The target was a putative pre-16S rRNA nuclease from a Candidatus Saccharibacteria bacterium, or possibly one domain of that protein. The site ran from an exposed loop, along neighbouring strands, to a patch formed by helices and another loop.

Here is the target's sequence: MASTTMQTQINNIFGLDVGNKRVGIAMANTLARLSSPHITLVRDEEFWSKLDNLISEEMVSVLVVGLPRNLDGEDTAQTLATREFVAELKEHFSGEIVMQDEALTSIKAEQELSSRKTQFSKADIDSLAATYILDDYLNEMARG

And here is the starting design, a helical minibinder of 93 residues: YERVVAAFDKLLSLLRTSRGEERSQILDAAFATLKTGYQKARFADPEESRKLERYLERILGELVEIAREVRGPGAAERLYRALREFIAKVRAQ

A model of the two together, with the target as the first chain:
Amino acid sequence: MASTTMQTQINNIFGLDVGNKRVGIAMANTLARLSSPHITLVRDEEFWSKLDNLISEEMVSVLVVGLPRNLDGEDTAQTLATREFVAELKEHFSGEIVMQDEALTSIKAEQELSSRKTQFSKADIDSLAATYILDDYLNEMARG
Amino acid sequence: YERVVAAFDKLLSLLRTSRGEERSQILDAAFATLKTGYQKARFADPEESRKLERYLERILGELVEIAREVRGPGAAERLYRALREFIAKVRAQ
């Protein structure tokens, strides 16, 4: 890496909220460190090709995957399912994959959207939940 | 809203003081951040959303002008159209 890469190295990042049927995706970059909902993909036969296309299109170099645990920090069935997803993800993505501990993100997203009255889809809830995962990751990076 | 403004204050300052390939890379990040801003506006309450979108429209204009300088008028026009399509898609959701 050249000496200028620290100041000009801009990484595009997806945050992933992995569910059984859908994956909510949020996007940010390391320069602005501002996250937003991006899209939610259905985990169908085309999921991996669609994810590959999104990663390539947005030039993503880091994937932050939410690792749901209960409030005591113990693994659940969803935790194990997420670890299996990450193992498969490593076969499709050669860049950096970070697992970010998280709890209650979908509940927080649902509560936030219901208070706003606007009609939001299940996909909107999933992509918004992914922003909480990405925000936590970015905040931890800032603290070092 | 404040976080979006702070992000663009930083990005615009960097665009002012950078050159060449670095400036082009920062411009790419700025456009990605603009898309982020419109997505965040979609999830804000109506009053905050209007305030944010008004701000983002000004930023959009500034970034397109910089793109014209950096990449030429053709590239800037294509970028503007892509951004307007993105914004329309976000608003239709």

The structures and binding effects in what follows are presumably sensible guesses, but they came from structure prediction, and none was measured.

At the outset, the binder's first two helices gathered around L31 and L34 in the target's exposed loop. The second helix continued past the target's S36 and P37 toward D124. Each variant was built on the current lead and compared with it.

We begin with A29H and D45L, made together. The binder's A29, in helix 2, rested against the target's I10, while D45, in a loop, grazed the target's R116. This variant was predicted to bind more weakly and was dropped. It could not be placed on the target with confidence. Histidine may have been too bulky, or leucine a poor neighbour for arginine, but the two effects could not be separated.

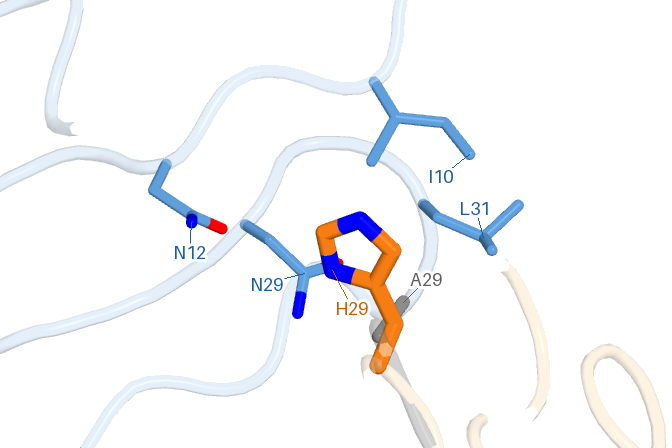
A29H near the target's I10, N12, N29 and L31, with the old side chain in gray, the new one in orange and target residues in blue. Dashes in these pictures mark polar contacts in a single prediction; the text counts only contacts that most of the models share.

R42S replaced a helix 2 arginine that formed a salt bridge with the target's D124. Predicted affinity decreased, and the starting design stayed in the lead. No reliable bound arrangement emerged. Serine is short and neutral, so the likely cost was the lost charge pair.

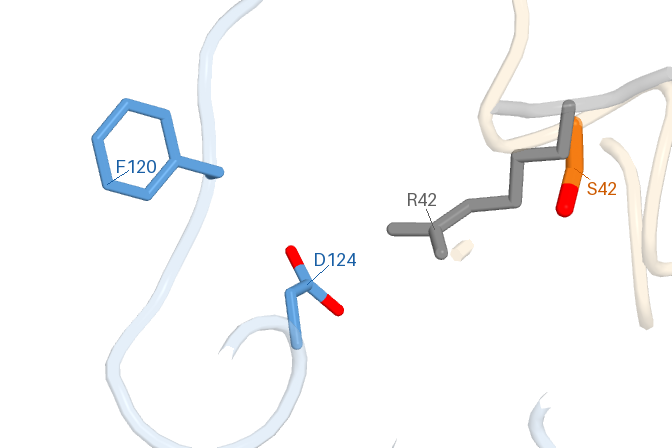
R42S beside the target's F120 and D124.

A29D returned to the alanine lying against the target's I10, this time as a single mutation. It was set aside after predicted affinity decreased, with the binder's position left uncertain. Aspartate pays a price for shedding water beside a hydrophobic group. Taken with the histidine variant, this suggested that the spot disfavoured larger, polar side chains.

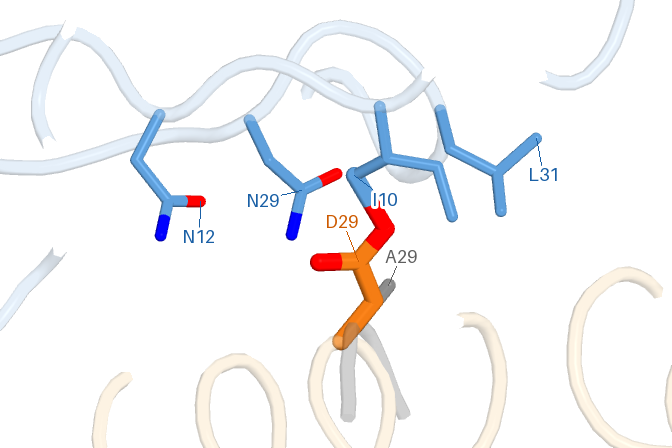
A29D among the target's I10, N12, N29 and L31.

Next came R3K with E22L. R3, in helix 1, brushed the target's R33, L34 and D135, and E22, in helix 2, leaned on the target's T8. Predicted affinity was essentially unchanged, so neither was kept. The lysine only skimmed L34, and the leucine found no lasting partner. Both positions probably lay at the margin of the interface.

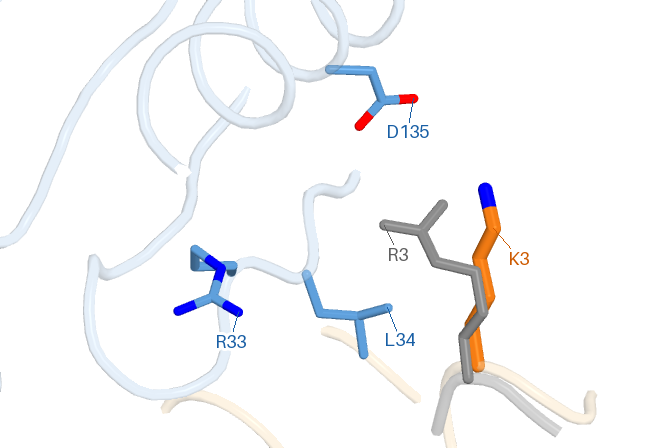
R3K with the target's R33, L34 and D135.

Q25N shortened a helix 2 glutamine that lightly touched the target's T8 and I10. The variant was predicted to bind about as tightly as the current lead and was not adopted. Asparagine still grazed I10, while the binder's A29 lost its packing there. Apparently these contacts contributed little.

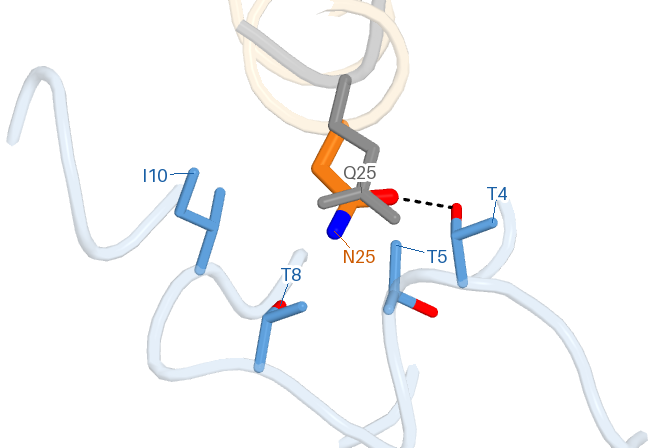
Q25N near the target's T4, T5, T8 and I10.

F43I altered the end of helix 2. The phenylalanine nestled among the target's P37, L113, F120, D124 and L128, and its backbone hydrogen-bonded to R116. Here predicted affinity decreased, and the mutation was discarded. The modelled complex was too uncertain to read contacts from. Isoleucine is hydrophobic too, but its shorter, branched shape probably could not fill the space of a flat ring.

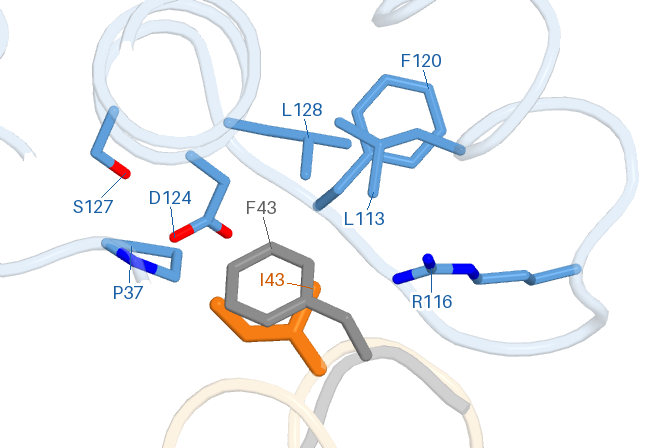
F43I amid the target's P37, L113, R116, F120, D124, S127 and L128.

F43K put a lysine in place of that same ring, in the pocket bordered by the target's D124. It was predicted to bind more weakly, so phenylalanine stayed. Again there was no trustworthy placement. Although lysine might have paired with D124, both replacements pointed to a pocket that preferred a broad, nonpolar ring.

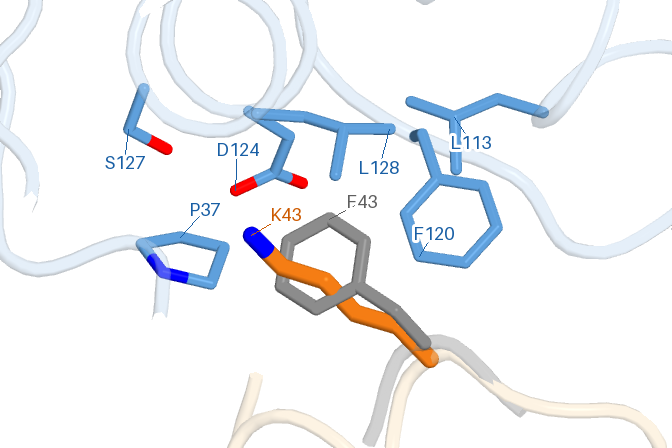
F43K, laid onto the earlier design's pose, with the target's P37, L113, F120, D124, S127 and L128.

R3Y revisited the helix 1 arginine and its glancing contacts with the target's R33, L34 and D135. Predicted affinity held roughly level, and the current lead remained. That result carried some doubt, because the binder's placement was unreliable. Still, like the lysine variant, it suggested that little depended on this arginine.

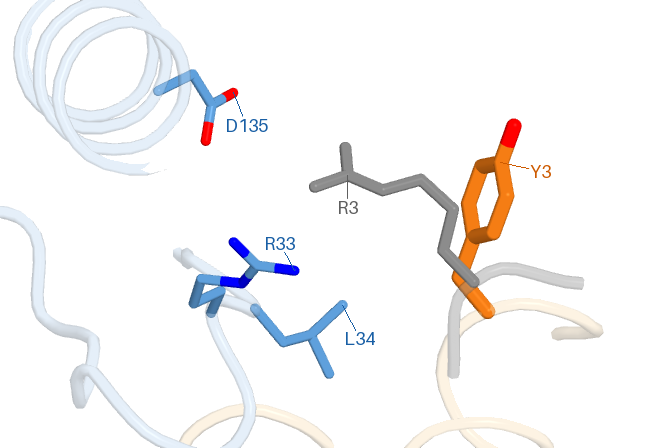
R3Y alongside the target's R33, L34 and D135.

A32N changed a helix 2 alanine that only just reached the target's N29. Predicted affinity increased, and this variant became the current lead. The new asparagine hydrogen-bonded to N29, as did the backbone of the binder's A29, which left I10. Farther along, the binder's K35 gained a salt bridge with the target's E58, and its Q39 settled against the target's M27. An amide can both donate and accept hydrogen bonds, so it plausibly suited N29 and helped seat the helix.

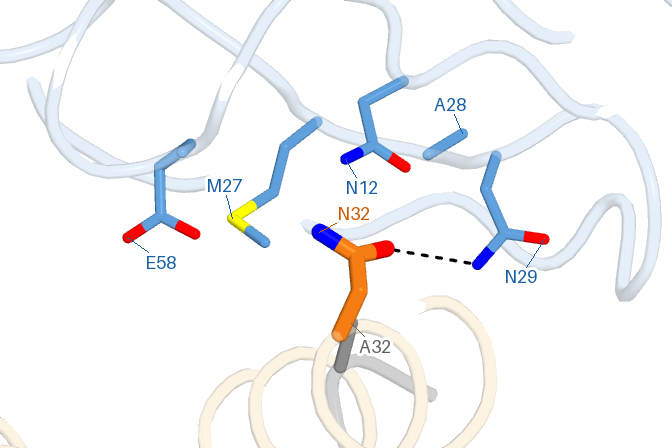
A32N facing the target's N12, M27, A28, N29 and E58.

On that background, I26R replaced a helix 2 isoleucine that packed against the target's L31. The variant was predicted to bind more weakly and went no further. Arginine still lay against L31, while the binder's Q39 traded its contacts with M27 and S36 for a hydrogen bond to the backbone of the target's H38. A flexible, charged side chain was probably a poorer cover for leucine than a compact, hydrophobic one.

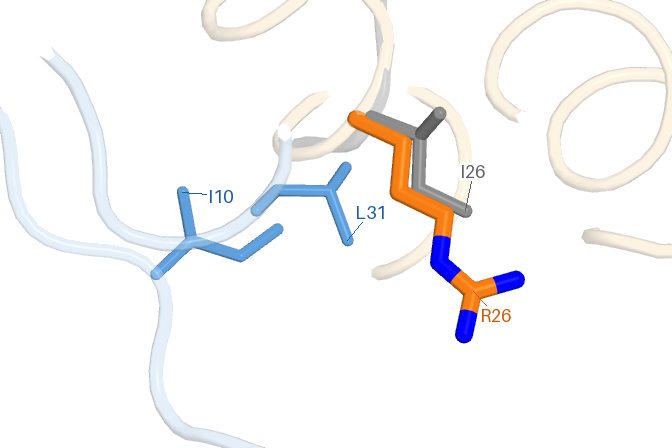
I26R next to the target's I10 and L31.

Y1N changed the binder's first residue, which had no stable contact with the target. Predicted affinity increased sharply, making this the current lead. The asparagine had no stable contact either. Elsewhere, the binder's V4 regained packing on the target's L34, and Q39 moved from M27 and S36 to the H38 backbone. But the same Q39 shift had accompanied a predicted loss with I26R, and the contacts did not explain so large a gain.

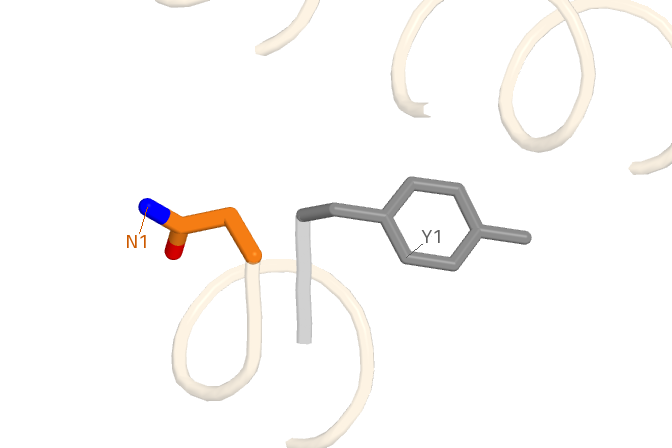
Y1N, with no target residue close enough to be drawn.

K35E and K89L were then tried together. K35, in helix 2, lay on the target's M27 and formed the salt bridge with E58, whereas K89, in helix 4, had no regular partner on the target. The pair was predicted to bind much more weakly, and both lysines were retained. Neither new residue held a contact. The binder's T36 lost the target's S35 and Q39 lost H38, although F43 gained packing on L128 and A44 a backbone hydrogen bond to R116. Repulsion between the new glutamate and E58 was the likeliest cause, but K89L may have contributed.

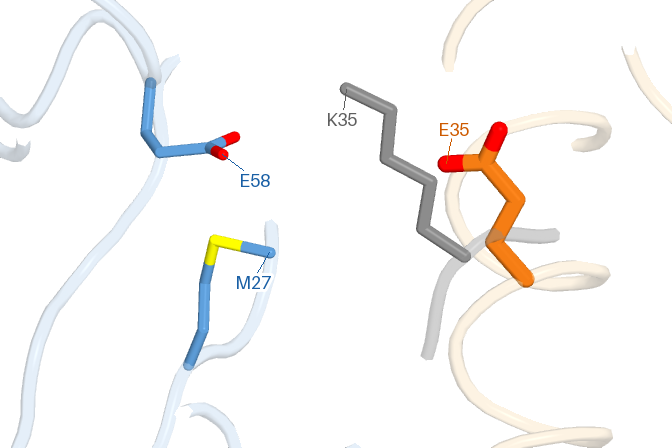
K35E opposite the target's M27 and E58.

D45S changed the loop aspartate, which by now formed a salt bridge with the target's R116. Predicted affinity decreased, leaving the current lead in place. Serine made only faint contact with R116. As with the earlier leucine, the negative charge was gone, and that probably accounted for the loss here.

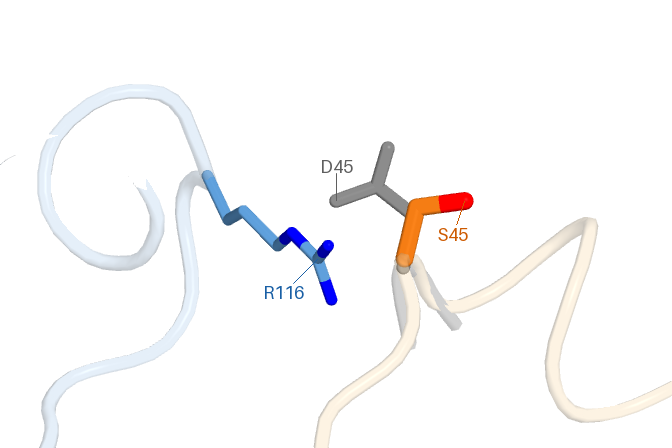
D45S beside the target's R116.

Another variant combined T36I and D45E. T36, in helix 2, sat over the target's L34, S35 and S36, and D45 was paired with R116. This one was predicted to bind more tightly and took over as the current lead. Isoleucine kept the threonine's contacts and extended to the target's M27 and A28. Glutamate preserved the salt bridge and also packed along R116, while the binder's A7 replaced V4 against L34. Added nonpolar surface and a longer acidic side chain were both plausible benefits, and neither could be credited alone.

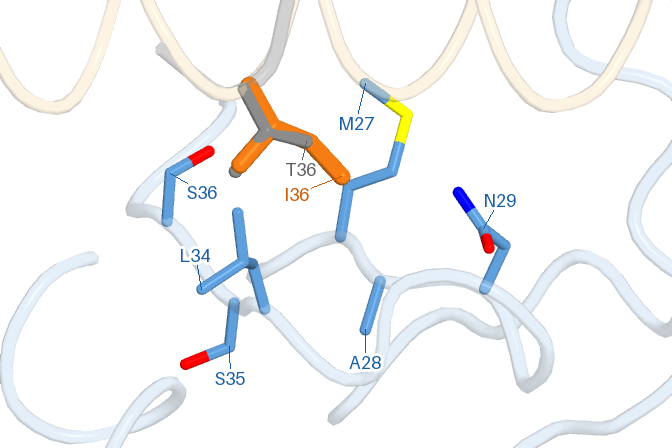
T36I over the target's M27, A28, N29, L34, S35 and S36.

I36V trimmed the new isoleucine, which spanned the target's M27, A28 and L34 through S36. There was little change in predicted affinity, and isoleucine stayed. Valine lost A28 but held the rest, suggesting that either branched, hydrophobic side chain was adequate.

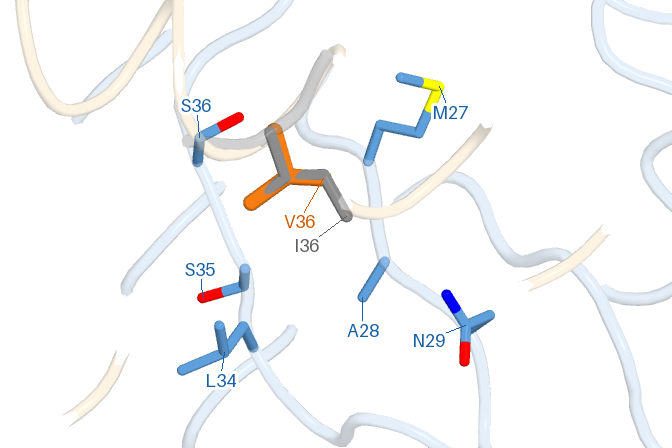
I36V against the target's M27, A28, N29, L34, S35 and S36.

T33S removed a methyl group from a helix 2 threonine that hydrogen-bonded to the target's N29 and packed on its A32. Predicted affinity was about the same, and the mutation was not carried forward. Serine kept the hydrogen bond but lost the packing. The binder's Q39 swung from P37 and H38 back to M27 and S36, and its R3 left L34. The methyl group therefore seemed dispensable while the hydroxyl remained.

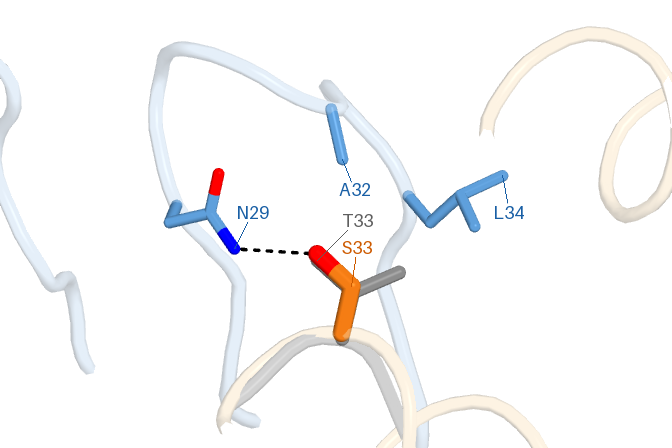
T33S near the target's N29, A32 and L34.

That left the design carrying Y1N, A32N, T36I and D45E as the best overall. It had a confidently modelled interface and was predicted to bind far more tightly than the starting design.

Here is its sequence: NERVVAAFDKLLSLLRTSRGEERSQILDAAFNTLKIGYQKARFAEPEESRKLERYLERILGELVEIAREVRGPGAAERLYRALREFIAKVRAQ

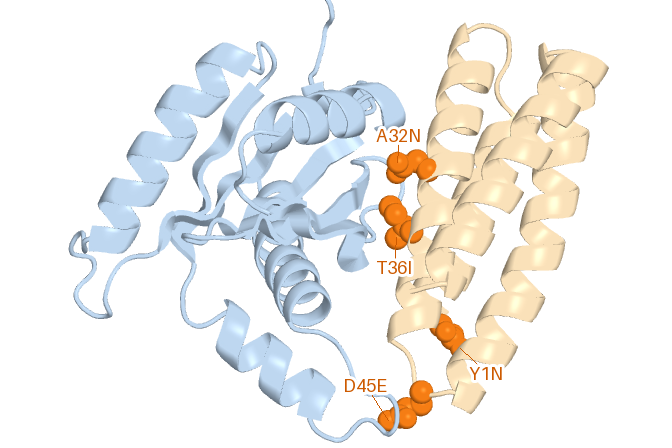
The whole final complex, with the target in pale blue, the binder in pale orange and side chains that differ from the start as orange spheres.

So what does this target want from a binder? At one end, the predictions favoured nonpolar cover for its exposed leucines. The binder's L11, L14, I26 and A29 surrounded L31, with K10 hydrogen-bonding to that residue's backbone, and A7 lay on L34. In the middle, they favoured an amide at binder position 32 and were content with either threonine or serine at 33, both facing the target's N29. Isoleucine or valine served at 36, over M27 and L34. At the other end, they favoured phenylalanine at 43, in the pocket lined by P37, L113, F120 and L128.

The preferred charges complemented the target's: lysine at 35 for E58, arginine at 42 for D124, and an acidic residue at 45 for R116. The predictions argued against removing or reversing those charges, replacing the ring at 43, or introducing charge at 26 or 29. Binder positions 3, 22 and 25 looked tolerant. Asparagine was strongly favoured over tyrosine at position 1, for reasons the modelled interface did not reveal.